# Editing a minibinder against a lipoyl-binding domain-containing protein

The target is a lipoyl-binding domain-containing protein from Alicyclobacillaceae.

Target sequence, possibly one domain of the protein: MDVVLPPLGEHVEACVLTQWLKQVGEVVAMDEPLVEVTTDKVTVEVPAECAGVIRELLVQPGDTVRPGQVICRIDPAGIR

Starting binder sequence: MRKEELMDTLRSMIRFFRRRGNRSMAELHQRMLNAVDAKEEEEISRAELRRIYRRAWREARAANQ

The predicted pose of the binder on its target:
């Protein structure tokens, strides 16, 4: 499953990825904080939309990210 | 970070999760929005937001009991 960055404000078009809170190979629960991102206004944690095993982190800390961009891949079947 | 800006961000996230049919995620962020709105301070720290998140998460799980 592709995890996308949600919209972070009506006029927010980009943010910086601050840090990952999970690493490749870790199990994540639905609702669990996955990544911290910073806009020009706020810093917030974005949660995982599904439970599973993190397979890829597609963006690195310091990178610019846009709403709707795929940032992570989670394998829901990996927890079997 | 300014309370008003944080609330705008939370509203955008709530709308997104609702449109995707992710009710649990939308409810979690709604609980966060309500808690931020109730603060009298004009600014909310990153640490305070993390505490709000954890409380909202615990409350959502307790409601499932």
């Amino acid at each position: 499953m592709d995890v996308v960055l949600p919209p972070l404000g009506e006029h927010v078009e980009a943010c910086v990825l601050t840090q990952w809170l999970k690493q490749v190979g870790e199990v994540v629960a639905m609702d669990e904080p996955l990544v911290e991102v910073t806009t020009d206004k706020v810093t917030v944690e974005v949660p995982a939309e599904c439970a599973g095993v993190i397979r890829e982190l597609l963006v690195q800390p310091g990178d610019t990210v846009r709403p709707g961009q795929v940032i992570c891949r989670i394998d829901p079947a990996g927890i079997r | 970070m300014r309370k008003e800006e944080l609330m705008d961000t939370l509203r955008s996230m709530i709308r997104f999760f609702r449109r995707r049919g992710n009710r649990s995620m939308a409810e979690l962020h709604q609980r966060m929005l309500n808690a931020v709105d109730a603060k009298e301070e004009e600014e909310i720290s990153r640490a305070e937001l993390r505490r709000i998140y954890r409380r909202a998460w615990r409350e959502a799980r307790a409601a499932n009991q």

All structures and outcomes here are computed predictions, and none has been checked by experiment.

## Phe16 to Val and Ser24 to Glu

These binder edits are computed to be unfavorable, so the start remains the incumbent. In helix 1, Phe16 covers target Pro6 and Pro7, whereas the smaller Val meets target Pro7, Gly9 and Glu10. In helix 2, Glu24 puts a negative charge beside target Asp31. Lost ring packing and repulsion could both contribute.

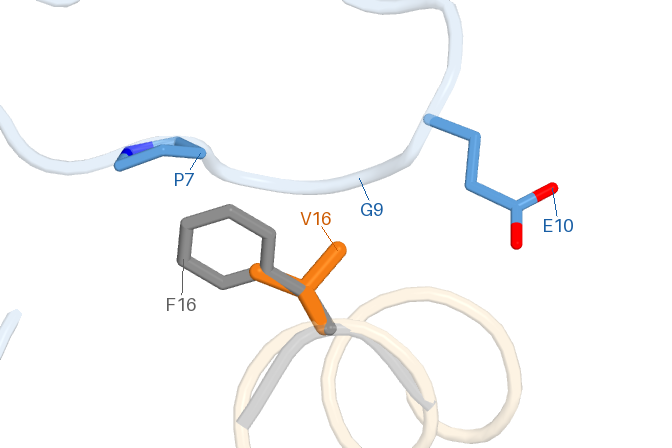
Phe16 to Val near target Pro7, Gly9 and Glu10, with the old binder overlaid on the new pose (old side chain gray, new orange, target blue). In every panel, a dashed line is a polar contact in that particular model; the discussion ignores those that don't recur across predictions.

## Glu5 to Asp and Phe17 to Lys

This design is computed to be strongly favorable and becomes the incumbent. Lys17, in helix 1, replaces packing against target Pro47 and Glu49 with a salt bridge to that glutamate, while Asp5 still touches target Lys41. Charge pairing is a plausible cause, though neither edit is tested alone.

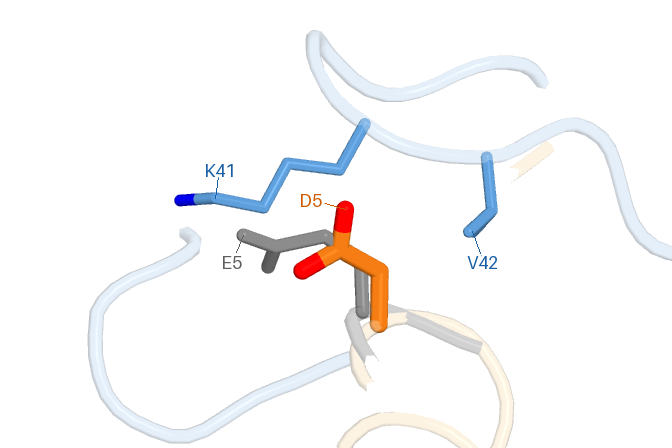
Glu5 to Asp beside target Lys41 and Val42.

## Met25 to Ala and Trp57 to Leu

The computed effect is favorable, and both edits carry forward. Ala25 gives up packing against target Pro47 and Glu49. In helix 3, Leu57 keeps only target Asp31 from tryptophan's broad footprint, and binder Arg61 takes over the hydrogen bond to the backbone of target Met30. Smaller side chains may let the helices settle more comfortably.

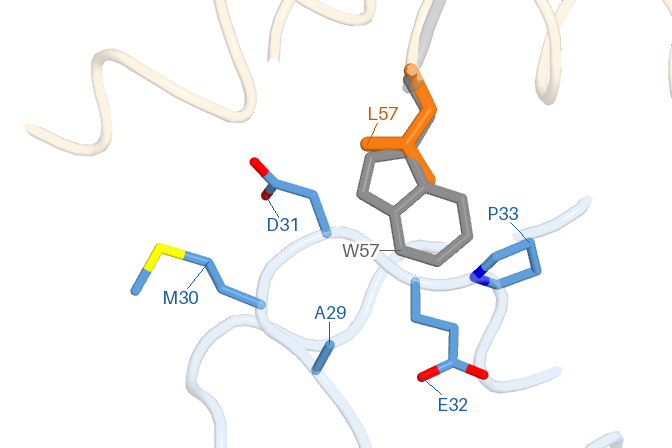
Trp57 to Leu along target Ala29 through Pro33.

## Asp5 to Glu and Arg54 to Lys

This pair is computed to be unfavorable and is dropped. Glu5 gains a salt bridge to target Lys41, but Lys54 loses arginine's bridge from helix 3 to target Glu45. Salt bridges are not interchangeable, and the lost one may matter more.

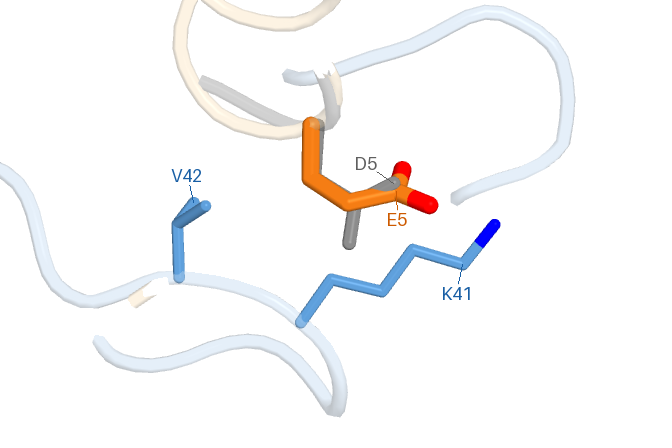
Asp5 to Glu beside target Lys41 and Val42.

## Arg20 to Asn and Tyr53 to Leu

The result is computed to be strongly unfavorable. Neither residue at position 20 has a steady target contact. Leu53 still meets target Pro33 and Glu45 but loses tyrosine's hydrogen bond to the backbone of target Asp31. The missing ring or hydroxyl might be responsible.

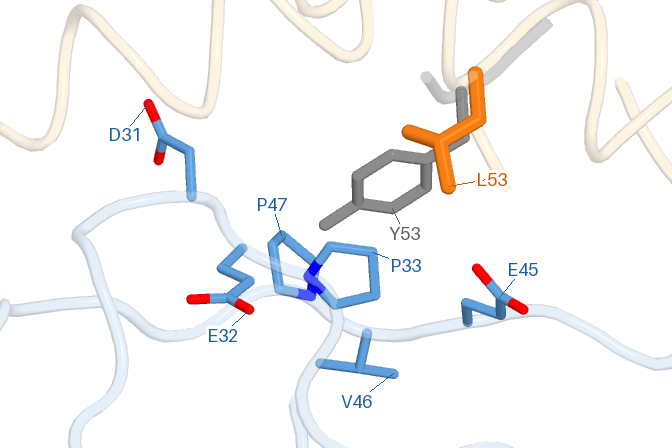
Tyr53 to Leu near target Asp31, Pro33 and Glu45.

## Arg46 to Phe and Tyr53 to Phe

These edits are computed to be about neutral, and the incumbent stays. In helix 3, Phe46 trades a salt bridge with target Glu36 for packing across that residue and target Thr43 through Glu45. Phe53 loses the backbone hydrogen bond but adds target Pro47, suggesting that the ring matters more than the hydroxyl.

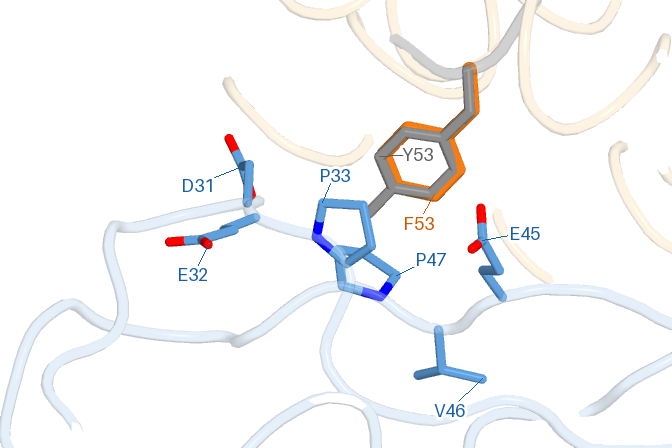
Tyr53 to Phe near target Asp31, Pro33, Glu45 and Pro47.

## Asp8 to Asn and Arg46 to His

Little change is predicted. In helix 1, Asn8 removes a like charge near target Glu10 but also loses the hydrogen bond to its backbone. His46 keeps target Thr43 without bridging to target Glu36. These effects may be small, or may cancel.

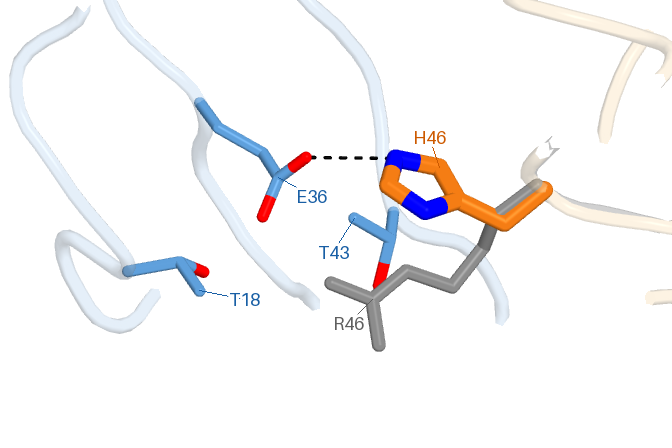
Arg46 to His near target Thr18, Glu36 and Thr43.

## Asp5 to Trp and Arg20 to Lys

Together these are computed to be unfavorable. Trp5 rests against target Lys41 as Asp did, and position 20 still lacks a steady partner. The contacts do not explain the decline.

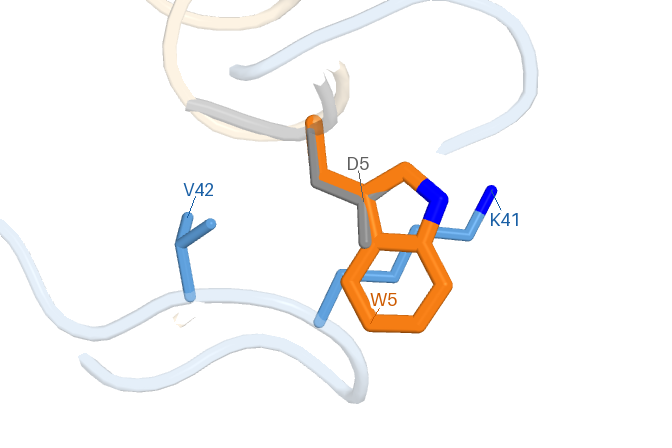
Asp5 to Trp beside target Lys41 and Val42.

## Leu28 to Tyr and Leu57 to Arg

This design is computed to be markedly unfavorable. In helix 2, Tyr28 presses against target Asp31 and Pro47, which leucine only grazes. Arg57 replaces packing against target Asp31 with a hydrogen bond to its backbone and contact with target Glu32. Meanwhile, binder Met1, Asp8 and Phe16 each lose a contact, so the added bulk may disturb the fit elsewhere.

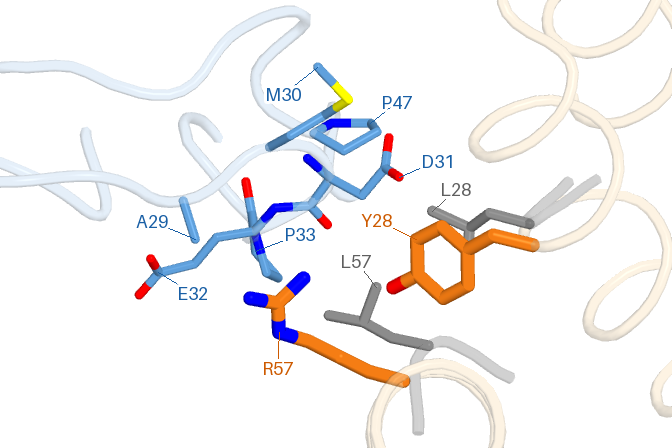
Leu28 to Tyr and Leu57 to Arg near target Asp31, Glu32 and Pro47.

## Leu49 to Val and Arg54 to Ile

The computed outcome is unfavorable. The shorter Val49 no longer reaches target Val44, and Ile54 exchanges the salt bridge to target Glu45 for a faint touch on target Pro33. Both designs that replace Arg54 fare worse, which supports a role for its bridge without isolating it.

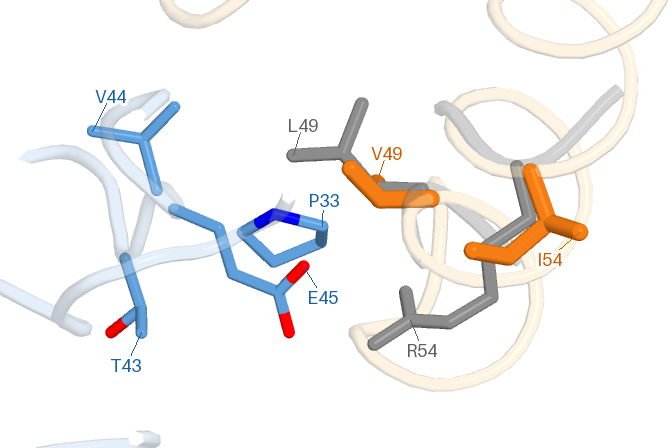
Leu49 to Val and Arg54 to Ile near target Pro33, Val44 and Glu45.

## Ser12 to Ala and Arg46 to Leu

The prediction is essentially unchanged. In helix 1, Ser12 lies against target Pro7 and Gly9, hydrogen-bonding to the glycine backbone, whereas Ala touches target Leu8. Leu46 retains target Thr43 but loses the salt bridge. Neither polar interaction appears essential.

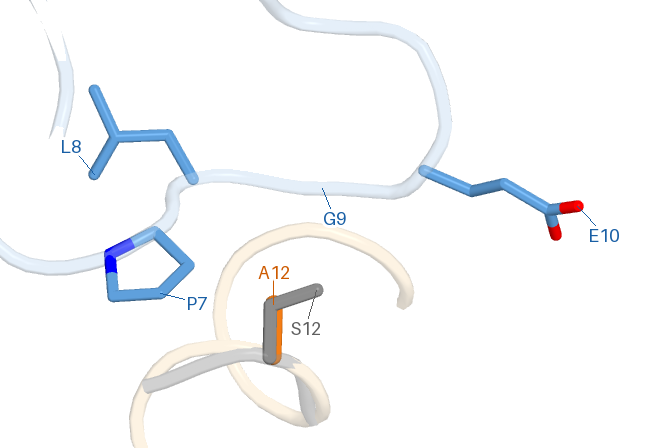
Ser12 to Ala along target Pro7 through Glu10.

## Met7 to Lys and Tyr53 to Phe

This pair is computed to be roughly neutral. Position 7 has no steady target contact before or after. Phe53 again gives up the bond to target Asp31 and reaches target Pro47, reinforcing the inference that the hydroxyl is dispensable.

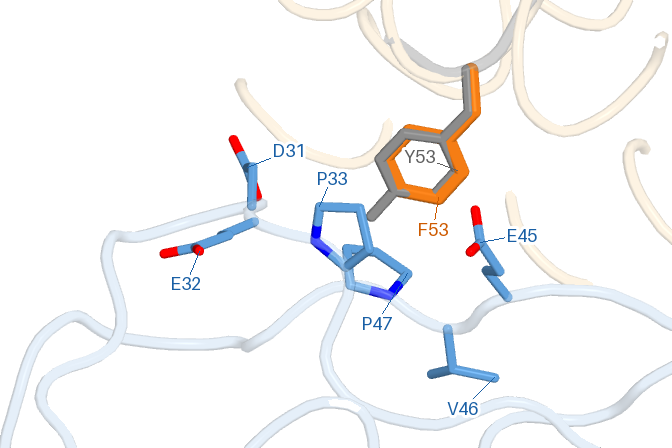
Tyr53 to Phe near target Asp31, Pro33, Glu45 and Pro47.

## Ser12 to Arg and Leu57 to Asn

The edits are computed to be strongly unfavorable. The binder cannot be placed reliably, so its new contacts are unknown. Arginine may be too large for serine's spot against target Pro7 and Gly9, and asparagine may poorly replace leucine against target Asp31.

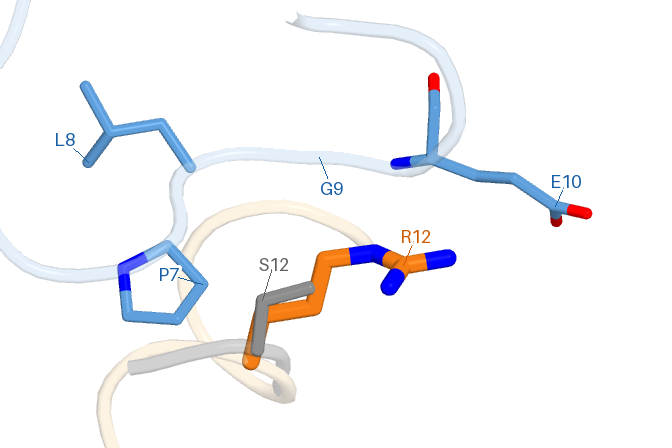
Ser12 to Arg with target Pro7 through Glu10.

## Asp8 to Asn and Arg20 to His

This design is predicted to be about level with the incumbent. Asn8 loses its contacts with target Gly9 and Glu10, and His20, like Arg, has no steady partner. Relief of charge repulsion may again offset a lost hydrogen bond.

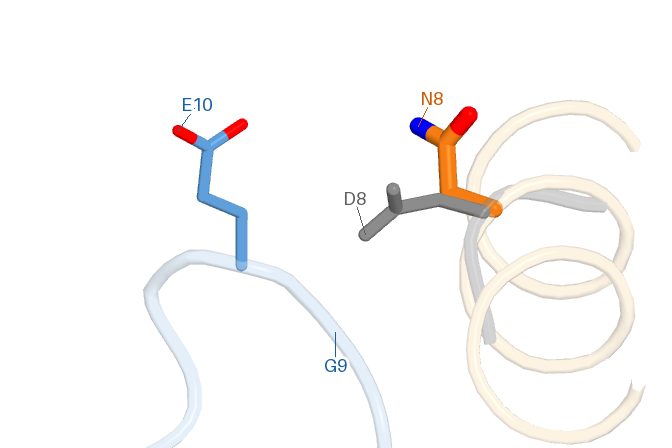
Asp8 to Asn beside target Gly9 and Glu10.

## Leu28 to Gln and Arg46 to Phe

The combination is computed to be unfavorable. Gln28 loses leucine's light touch on target Pro47. Phe46 spreads over the target strands, while the salt bridges from binder Arg46 and Arg50 to target Glu36 disappear. Since an earlier design tolerates Phe46, the polar Gln28 is the likelier cause.

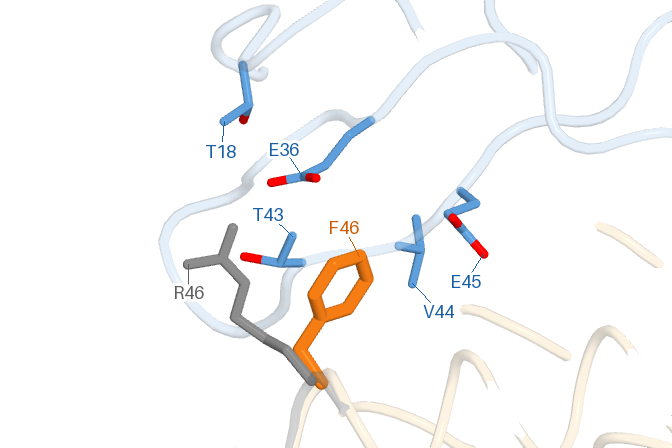
Arg46 to Phe near target Glu36 and Thr43 through Glu45.

## Leu6 to Val and Ser24 to Met

The computed effect is about neutral. Val6 preserves leucine's hydrophobic contact with target Val42. Met24 only brushes target Asp31, where serine makes a hydrogen bond, so that bond seems to contribute little.

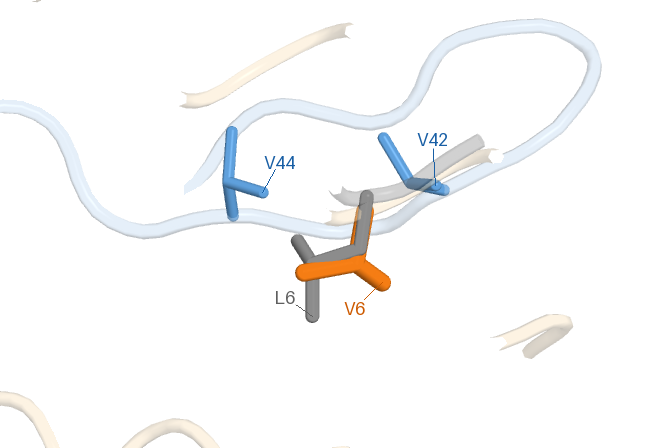
Leu6 to Val beside target Val42 and Val44.

## Lys17 to Tyr and Arg46 to Phe

This design is computed to be favorable and becomes the incumbent. Both edits trade salt bridges for aromatic packing: Tyr17 covers target Pro6, Pro47 and Glu49, and Phe46 covers target Glu36 and Thr43 through Glu45. Binder Arg20 now bonds to the backbone of target Asp2, and binder Asn22 to target Glu49. Earlier Phe46 designs bring no gain, which points to Tyr17 or the combination.

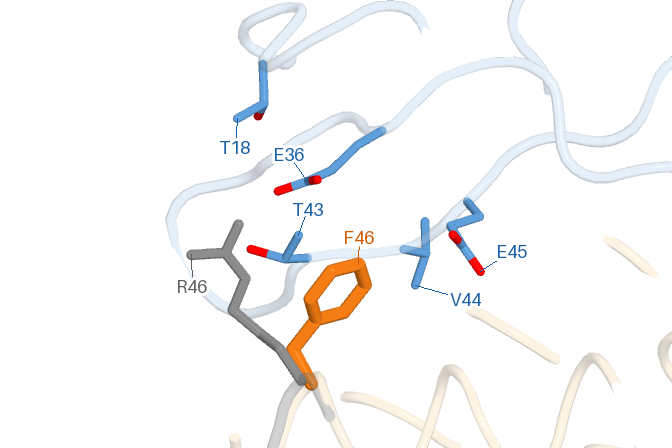
Arg46 to Phe near target Glu36 and Thr43 through Glu45.

## Asp5 to Leu and Arg50 to Lys

Against the new incumbent, these edits are computed to be about neutral. Leu5 keeps the contact with target Lys41, and Lys50 touches target Glu45 without arginine's salt bridge. Binder Arg54 also pairs with that glutamate, perhaps cushioning the loss.

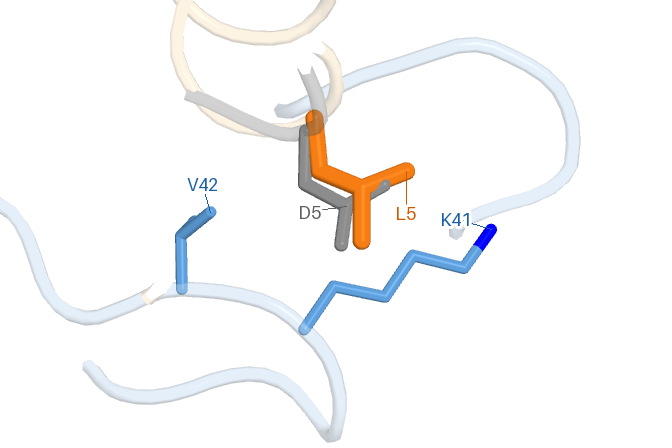
Asp5 to Leu beside target Lys41 and Val42.

## Asp5 to Pro and Phe46 to Tyr

No clear change is predicted, and the incumbent stands. Pro5 still meets target Lys41. Tyr46 keeps the ring's contacts and adds a hydrogen bond to target Glu36, which may merely replace bonds to water.

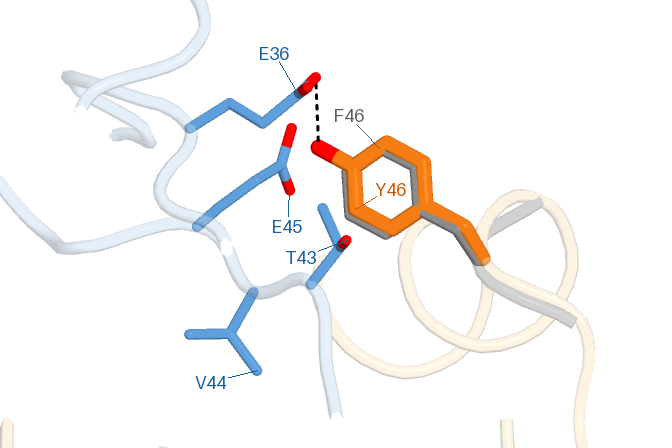
Phe46 to Tyr near target Glu36 and Thr43 through Glu45.

## What this target wants from a binder

The best design overall is: MRKEDLMDTLRSMIRFYRRRGNRSAAELHQRMLNAVDAKEEEEISFAELRRIYRRALREARAANQ

It is computed to be far more favorable than the start and carries Glu5 to Asp, Phe17 to Tyr (by way of Lys), Met25 to Ala, Arg46 to Phe and Trp57 to Leu.

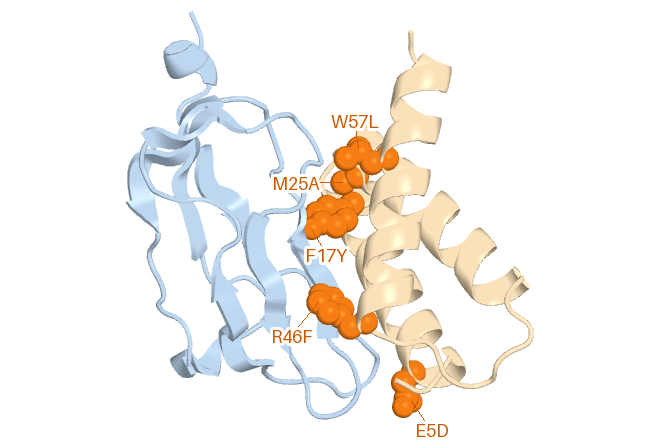
The final complex, with the target pale blue, the binder pale orange and side chains that differ from the start as orange spheres.

Because the edits come in pairs, preferences at single positions are inferences. On helix 1, the predictions favor a small residue at 12 against the target's Pro7 to Gly9 loop, with Phe16 and Tyr17 laying rings over target prolines. On helix 3, they favor an aromatic ring at 53 over target Pro33, Leu49 reaching target Val44, and Arg54 pairing with target Glu45. Phe or Tyr suits binder position 46, although other residues are tolerated. Around target Asp31, they favor the binder's modest nonpolar side chains: Ala25, Leu28 and Leu57.

The predictions argue against bulk at binder position 12, an acid at 24, and large or polar replacements at 28 and 57. An extra hydrogen bond or salt bridge does not reliably improve predicted binding, especially when contacts elsewhere are lost.